# Editing a minibinder against an Iodidimonas DUF3168 protein

The target was a DUF3168 domain-containing protein from Iodidimonas. Its binding site combined a helical surface with a strand available for backbone pairing.

Target sequence: MTVDASWGLHRAILAALREDKAVLACVGGPEAIGDESRRPCGDGPQGKDGEKICGQGGEHGGRENGKKDQAHPSIKLGASSTACWHSATFDGQEHTLTLDLESPKGDMAVRQMAAAVIERLHDADLLIPGHALIELQFECSETHAPDAQGITHCRMFFKALTVSD

Starting binder sequence: SRKLENMIDELEHSRQKLKKYYEKKGSPLELLWGYDQADKNGNYLLFEIFAPPKGEEDYIVLEVDSDSNATIEKFKSLDEAKEYIFSKR

Backbone model:
């Protein structure tokens, strides 16, 4: 029976970044490293009456910590996808992963942050319960001119191969 | 490893030299796009594309290879510059 490795892989990646000193020096702290692909709570429990359509989820608690959403460096694990990767001898997945980096400190700061991420993740040996990580590789990254708020953005692409235990 | 760190340092160094050259000519450089990639062997390549300086027609590509060697290439269009970069994958 094949179990999807994505959740475990994403958790392992975020944990690795949140504990890495070089990454933390670039981003300011582990709280700036998150998982954009996870949705906030609010999908199922709100179904009380028919007046709201599913998907118009209210914010949980309503008091997000928005007080420190000012421009600061951040790393978010973005969209990912998987494809079956198997043979007669193994059963696994090929993962395409994105990381979105932001910084108000200029493009070289963003590239230094990206370099710290590559150094931590490329060829890394991460523990994923129930799976073996065969390969984790940096593919490429794009850095764009600052947006209207002066924030520089970089999108990084990684490939991973996992096999179920 | 320190290889990528050295490459980033060379990129910054080369960018500053290029910027100084064009500032003396009254034509400040504008960075349009940064692109970094790994090849099949795990070697890194770093790229930056600059808009044509005032009075010139060509886009400038700054490239740093895994030995921290910097090179400059010029292209008539942004698309051609990007095609060059992608061909090096």
């Amino acid at each position: 029976m094949t179990v999807d490795a994505s959740w475990g892989l994403h958790r392992a990646i975020l944990a690795a970044l949140r504990e890495d000193k070089a990454v933390l020096a670039c981003v300011g702290g582990p709280e700036a490293i998150g998982d954009e692909s996870r949705r906030p709570c609010g999908d199922g429990p709100q179904g009380k009456d028919g007046e709201k359509i599913c998907g118009q989820g209210g914010e949980h608690g309503g008091r997000e910590n928005g007080k420190k959403d000012q421009a600061h460096p951040s790393i978010k694990l973005g969209a990912s996808s998987t494809a079956c990767w198997h043979s007669a001898t193994f059963d696994g997945q090929e993962h395409t992963l994105t990381l979105d980096l932001e910084s108000p400190k200029g493009d070289m700061a963003v590239r230094q942050m990206a370099a710290a991420v590559i150094e931590r993740l490329h060829d890394a040996d991460l523990l994923i319960p129930g799976h073996a990580l065969i390969e984790l590789q940096f593919e490429c990254s794009e850095t764009h001119a600052p947006d209207a708020q002066g924030i520089t953005h970089c999108r990084m692409f990684f490939k991973a191969l996992t096999v179920s235990d | 490893s320190r290889k990528l760190e050295n490459m980033i340092d060379e990129l910054e160094h080369s960018r500053q030299k290029l910027k100084k050259y064009y500032e003396k000519k009254g034509s400040p450089l504008e960075l349009l796009w940064g692109y970094d990639q790994a090849d099949k062997n795990g070697n890194y390549l770093l790229f930056e594309i600059f808009a044509p300086p005032k009075g010139e027609e060509d886009y400038i590509v700054l490239e740093v290879d895994s030995d921290s060697n910097a090179t400059i290439e010029k292209f008539k269009s942004l698309d051609e510059a990007k095609e060059y970069i992608f061909s090096k994958r």

The binder had 89 residues, so every residue numbered above 100 here belongs to the target. Initially, the binder's first helix lay against the target helix carrying D107, M108 and R111, while its first strand paired with the target strand around S141.

All structures and binding outcomes below were computed rather than measured. Each step edited the baseline, meaning the best design so far.

## Step 1: Q37D/A38E

In the model, Q37D/A38E made the binder far less sticky toward the target. On the first strand, Q37 had rested against C140, while A38 touched F138 and paired with the backbone of E139. The variant could not be placed reliably. Two new acids near E139 may have been repelled, though neither edit was tested alone.

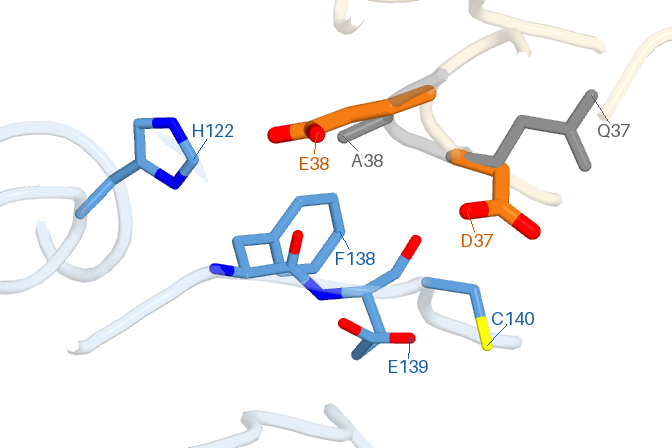
Q37D/A38E laid onto the earlier pose near H122, F138, E139 and C140, with old side chains gray, new ones orange and target residues blue. Here and below, any dashes link polar atoms that lie close in one sampled model; a bond that most other predictions lack is treated as absent in the text.

## Step 2: G34K

G34K was predicted to be a strongly affinity-reducing change. G34, in the first strand, had formed a backbone hydrogen bond with T143, and with lysine no dependable binding arrangement emerged. Glycine has no side chain, so this spot may have lacked room for one.

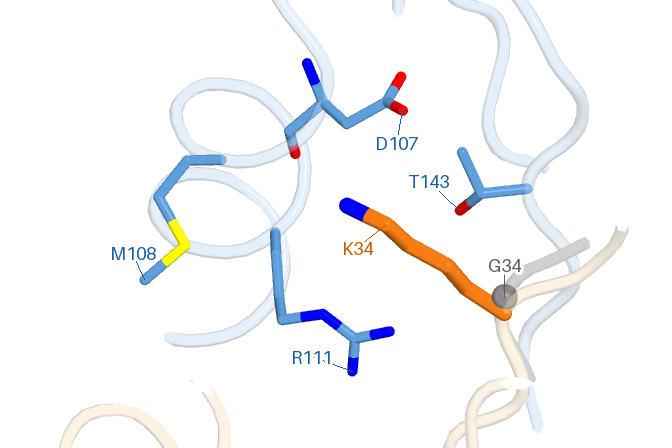
G34K beside target residues D107, M108, R111 and T143.

## Step 3: E48R

E48R seemed to diminish modelled affinity. On the second strand, E48 had formed a salt bridge with R111 while sitting near the like-charged D107. Arginine reversed this, pairing with D107 and approaching R111. Binder F47 also lost its backbone hydrogen bond to R111, suggesting that accommodating R111 mattered more than satisfying D107.

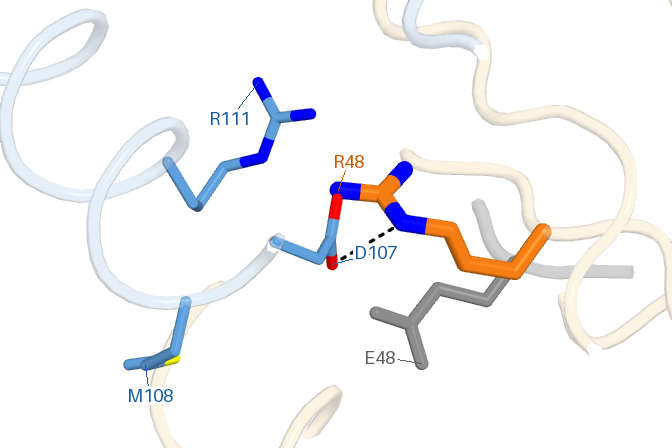
E48R beside target residues D107, M108 and R111.

## Step 4: D36L

D36L was expected to strengthen the complex and entered the baseline. This first-strand position kept its backbone bond to S141 but exchanged a salt bridge with R111 for packing against F138. Binder I8 gained contact with R111, while Y44 lost I118 and F47 lost its bond to R111. Covering an aromatic ring with a nonpolar side chain plausibly outweighed those losses.

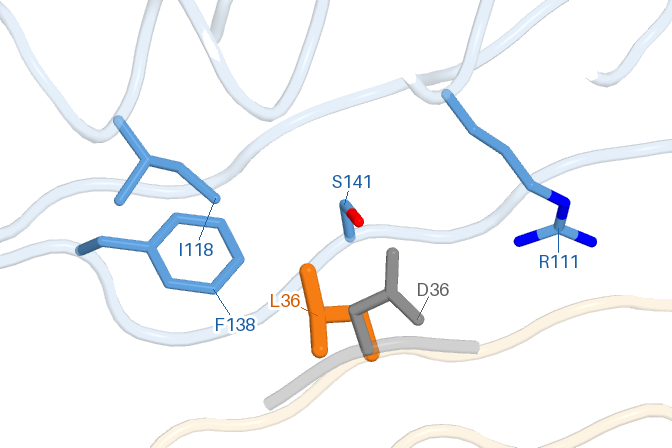
D36L among target residues R111, I118, F138 and S141.

## Step 5: W33E

The binder with W33E fell far short of the baseline in predicted binding. The first-strand tryptophan had lain against E142, whereas glutamate only grazed T143 and H144. Binder Y35 also lost contact with C140. Replacing a broad ring with a negative charge near E142 probably cost packing and added repulsion.

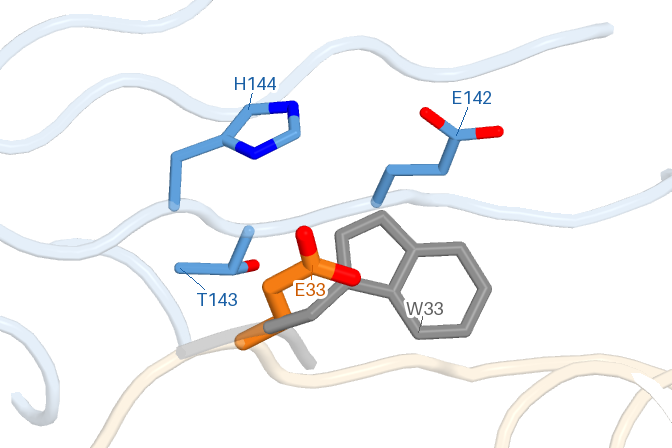
W33E near target residues E142, T143 and H144.

## Step 6: W33Y

W33Y left the modelled binder about as sticky as before, so the baseline stood. Tyrosine retained contact with E142 and reached H144, and binder L32 gained a backbone bond to A145. A smaller ring apparently sufficed, although the added contacts brought no clear benefit.

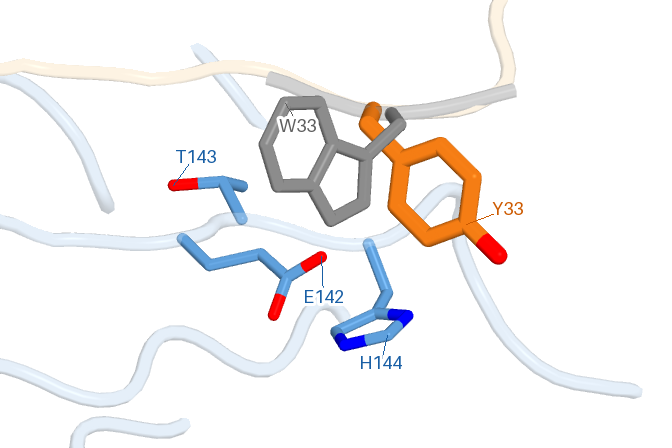
W33Y near target residues E142, T143 and H144.

## Step 7: R15Q

R15Q was computed to be an affinity-enhancing change and was carried forward. In the first helix, R15 had formed a salt bridge with D107 but sat close to the positive R111. Glutamine hydrogen-bonded to D107 instead, and binder L11 gained packing against M108. A neutral amide likely preserved a useful polar contact while relieving repulsion.

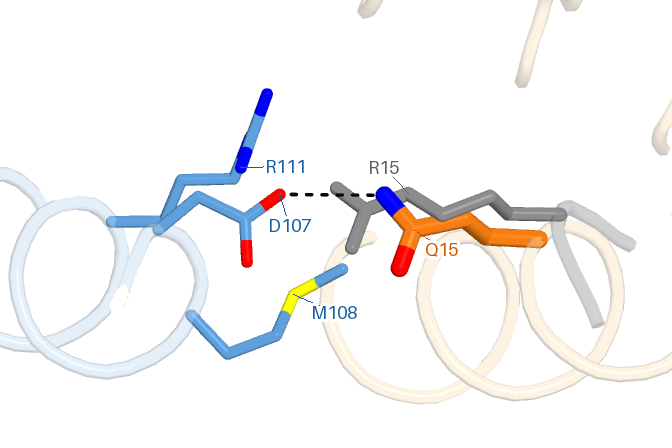
R15Q beside target residues D107, M108 and R111.

## Step 8: L32F/E48D

L32F/E48D seemed to leave predicted affinity intact and was not adopted. On the first strand, leucine had only brushed H144 and A145, and phenylalanine merely brushed A145. Aspartate at position 48 kept both the salt bridge to R111 and the proximity to D107. The chemistry changed little, though opposing effects of the two edits could not be excluded.

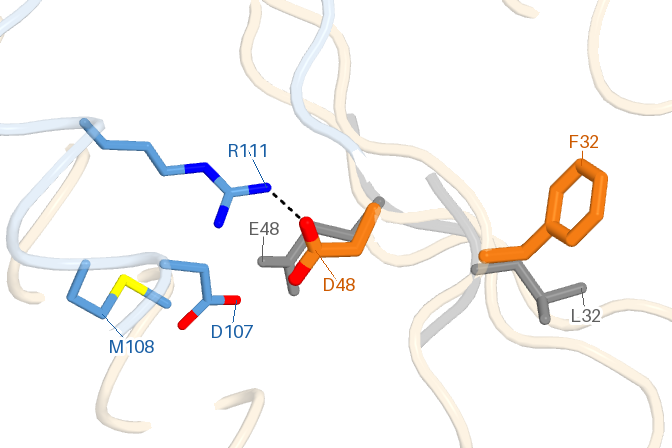
L32F/E48D with target residues D107, M108 and R111.

## Step 9: W33Y/L36T

W33Y/L36T was expected to strengthen the complex, and both edits joined the baseline. Threonine kept leucine's contacts with F138 and S141 and added a hydrogen bond to R111, consistent with its having both a methyl and a hydroxyl group. Tyrosine again reached H144. Backbone pairing appeared between L32 and A145 but disappeared between A38 and E139.

W33Y alone had been neutral, which hinted at a role for threonine. That test used an earlier baseline, however, so the credit belonged to the pair.

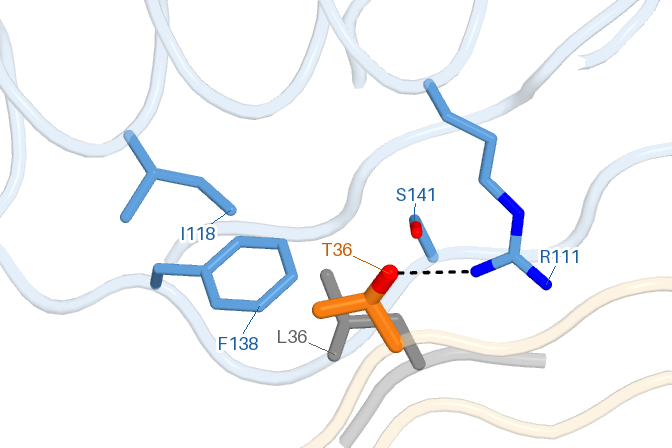
L36T among target residues R111, I118, F138 and S141.

## Step 10: L32W

The binder with L32W was predicted to underperform the baseline. The backbone bond from position 32 to A145 vanished, leaving tryptophan with only glancing contacts to T143, H144 and A145. Its bulk may have disturbed pairing at this end of the strand.

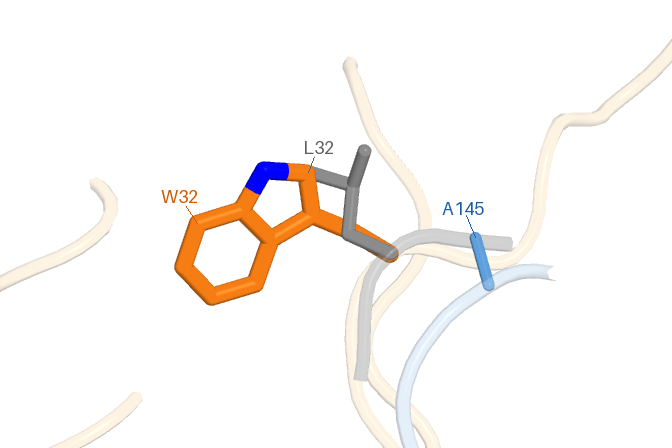
L32W beside target residue A145.

## Step 11: E12I

In the prediction, E12I rendered the binder less sticky. E12, on the first helix, had touched M108, and isoleucine touched both M108 and Q112. Meanwhile, binder I8 traded Q112 for A115. These contacts did not readily explain the decline.

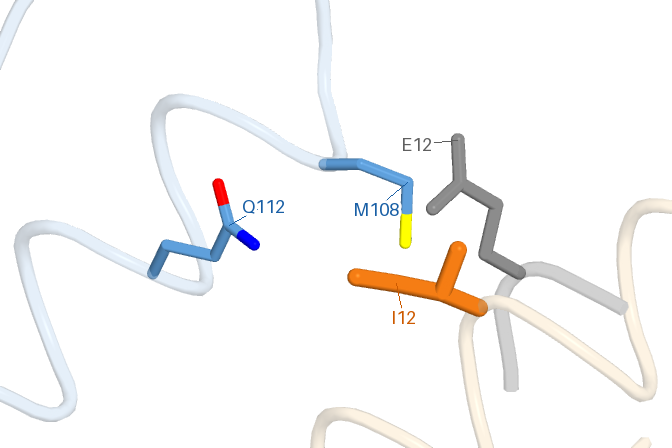
E12I beside target residues M108 and Q112.

## Step 12: Y33F

Y33F was modelled as an affinity-neutral change, and tyrosine stayed. Phenylalanine lay against E142 and H144 just as tyrosine had, suggesting that the ring did the work and the hydroxyl was dispensable.

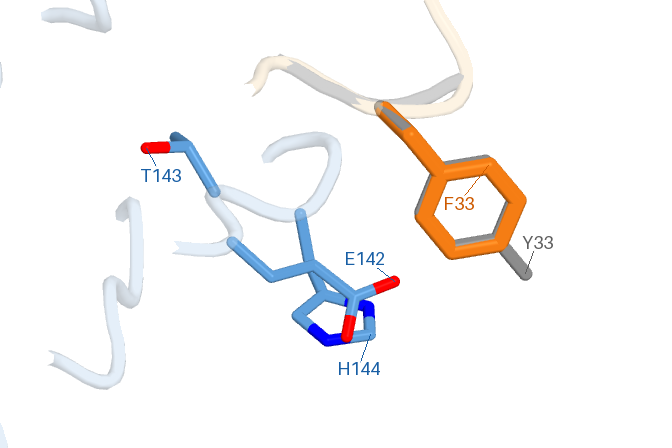
Y33F near target residues E142, T143 and H144.

## Step 13: L4G

L4G appeared to lower computed affinity. Near the start of the first helix, L4 had covered the nonpolar A115 and I118, while glycine made no consistent target contact. Binder F47 and R89 also lost contacts with R111 and C140, respectively. Removing hydrophobic packing was the likely cost, and glycine may also have loosened the helix.

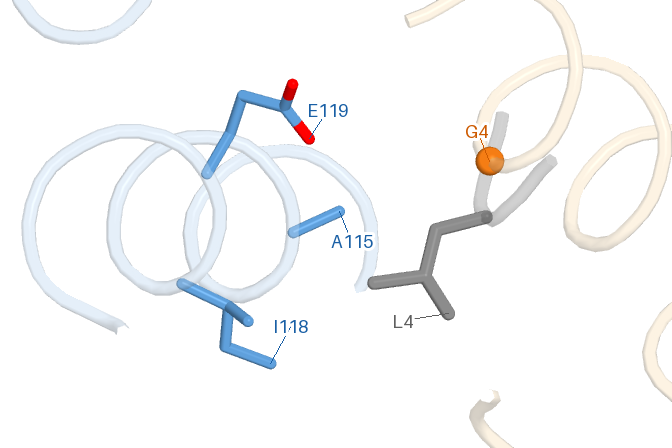
L4G near target residues A115, I118 and E119.

## Step 14: G34D

G34D was expected to weaken the complex greatly. Aspartate kept the backbone bond to T143 and even formed a salt bridge with R111. Elsewhere, however, I8 lost its packing with Q112, Q15 with M108, and L31 with D107. Together with G34K, this suggested that a side chain of either charge crowded the interface.

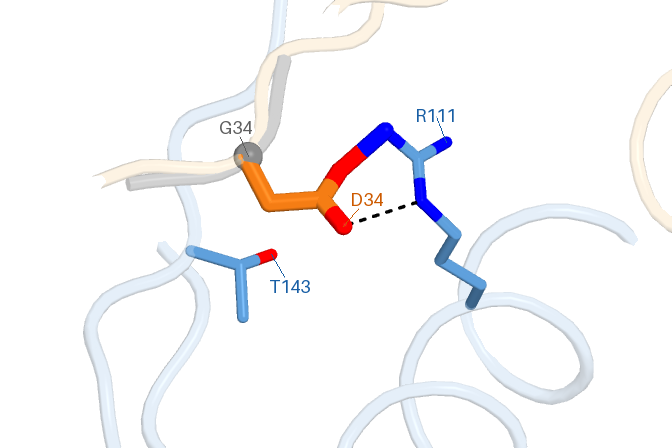
G34D beside target residues R111 and T143.

## Step 15: L4D/E48I

The binder with L4D/E48I trailed the baseline by a wide margin in predicted binding. Position 4 exchanged packing against A115 and I118 for a negative charge near E119. Isoleucine at 48 removed the like charge near D107 but scarcely reached R111, and binder Q15 and L31 both lost contact with D107. An acid seemed ill suited to the hydrophobic patch, but either edit could have contributed.

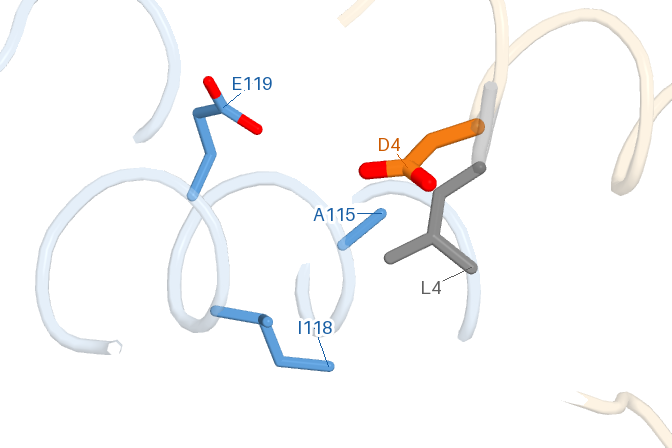
L4D near target residues A115, I118 and E119.

## Step 16: K82E

K82E made the modelled binder much less sticky. On the second helix, K82 had only skimmed E142, and glutamate held no lasting target contact. Binder Y33 lost its packing against E142, and F47 its bond to R111. Reversing a charge near the acidic target strand may have been responsible, although the faint direct contact hardly explained so large a drop.

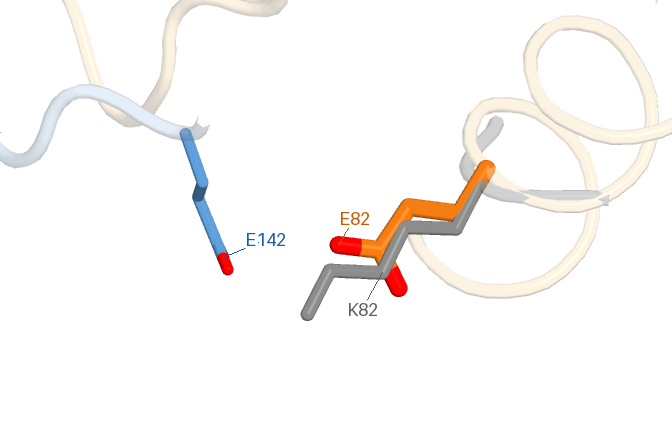
K82E near target residue E142.

## The final design

The best design came from step 9 and carried R15Q/W33Y/D36T relative to the start. It was predicted to bind far better than the starting binder, with a confidently modelled interface.

Final binder sequence: SRKLENMIDELEHSQQKLKKYYEKKGSPLELLYGYTQADKNGNYLLFEIFAPPKGEEDYIVLEVDSDSNATIEKFKSLDEAKEYIFSKR

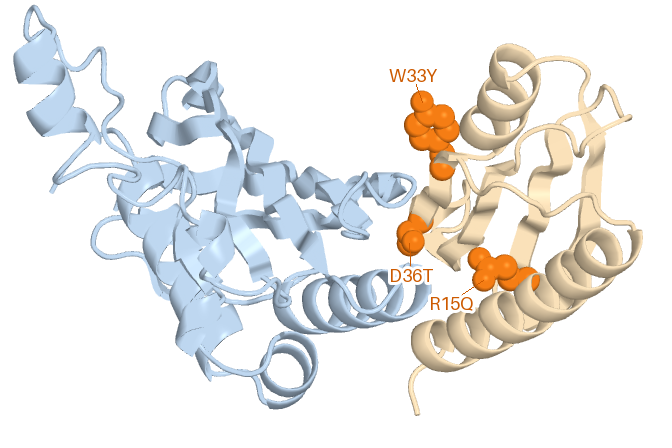
The whole final complex, with the target pale blue, the binder pale orange and the side chains that differ from the start as orange spheres.

## What this target wants from a binder

The predictions favored a binder strand whose positions 32, 34 and 36 paired with the backbones of target A145, T143 and S141. Along it, they preferred glycine at 34 and an aromatic ring at 33 against E142. Position 36 suited an uncharged side chain that could pack against F138, with threonine also reaching R111 in the best design.

On the binder's first helix, they favored hydrophobic leucine at 4 over A115 and I118, and neutral, polar glutamine at 15 beside the oppositely charged D107 and R111. Binder I8, L11 and E12 completed the packing along the target helix.

The predictions argued against charged side chains at 34, an acid at 33 or 82, and paired acids at 37 and 38. They also disfavored glycine at 4, isoleucine at 12, tryptophan at 32 and arginine at 48. A new salt bridge was no guarantee of better modelled binding, particularly when neighboring contacts were lost along the way.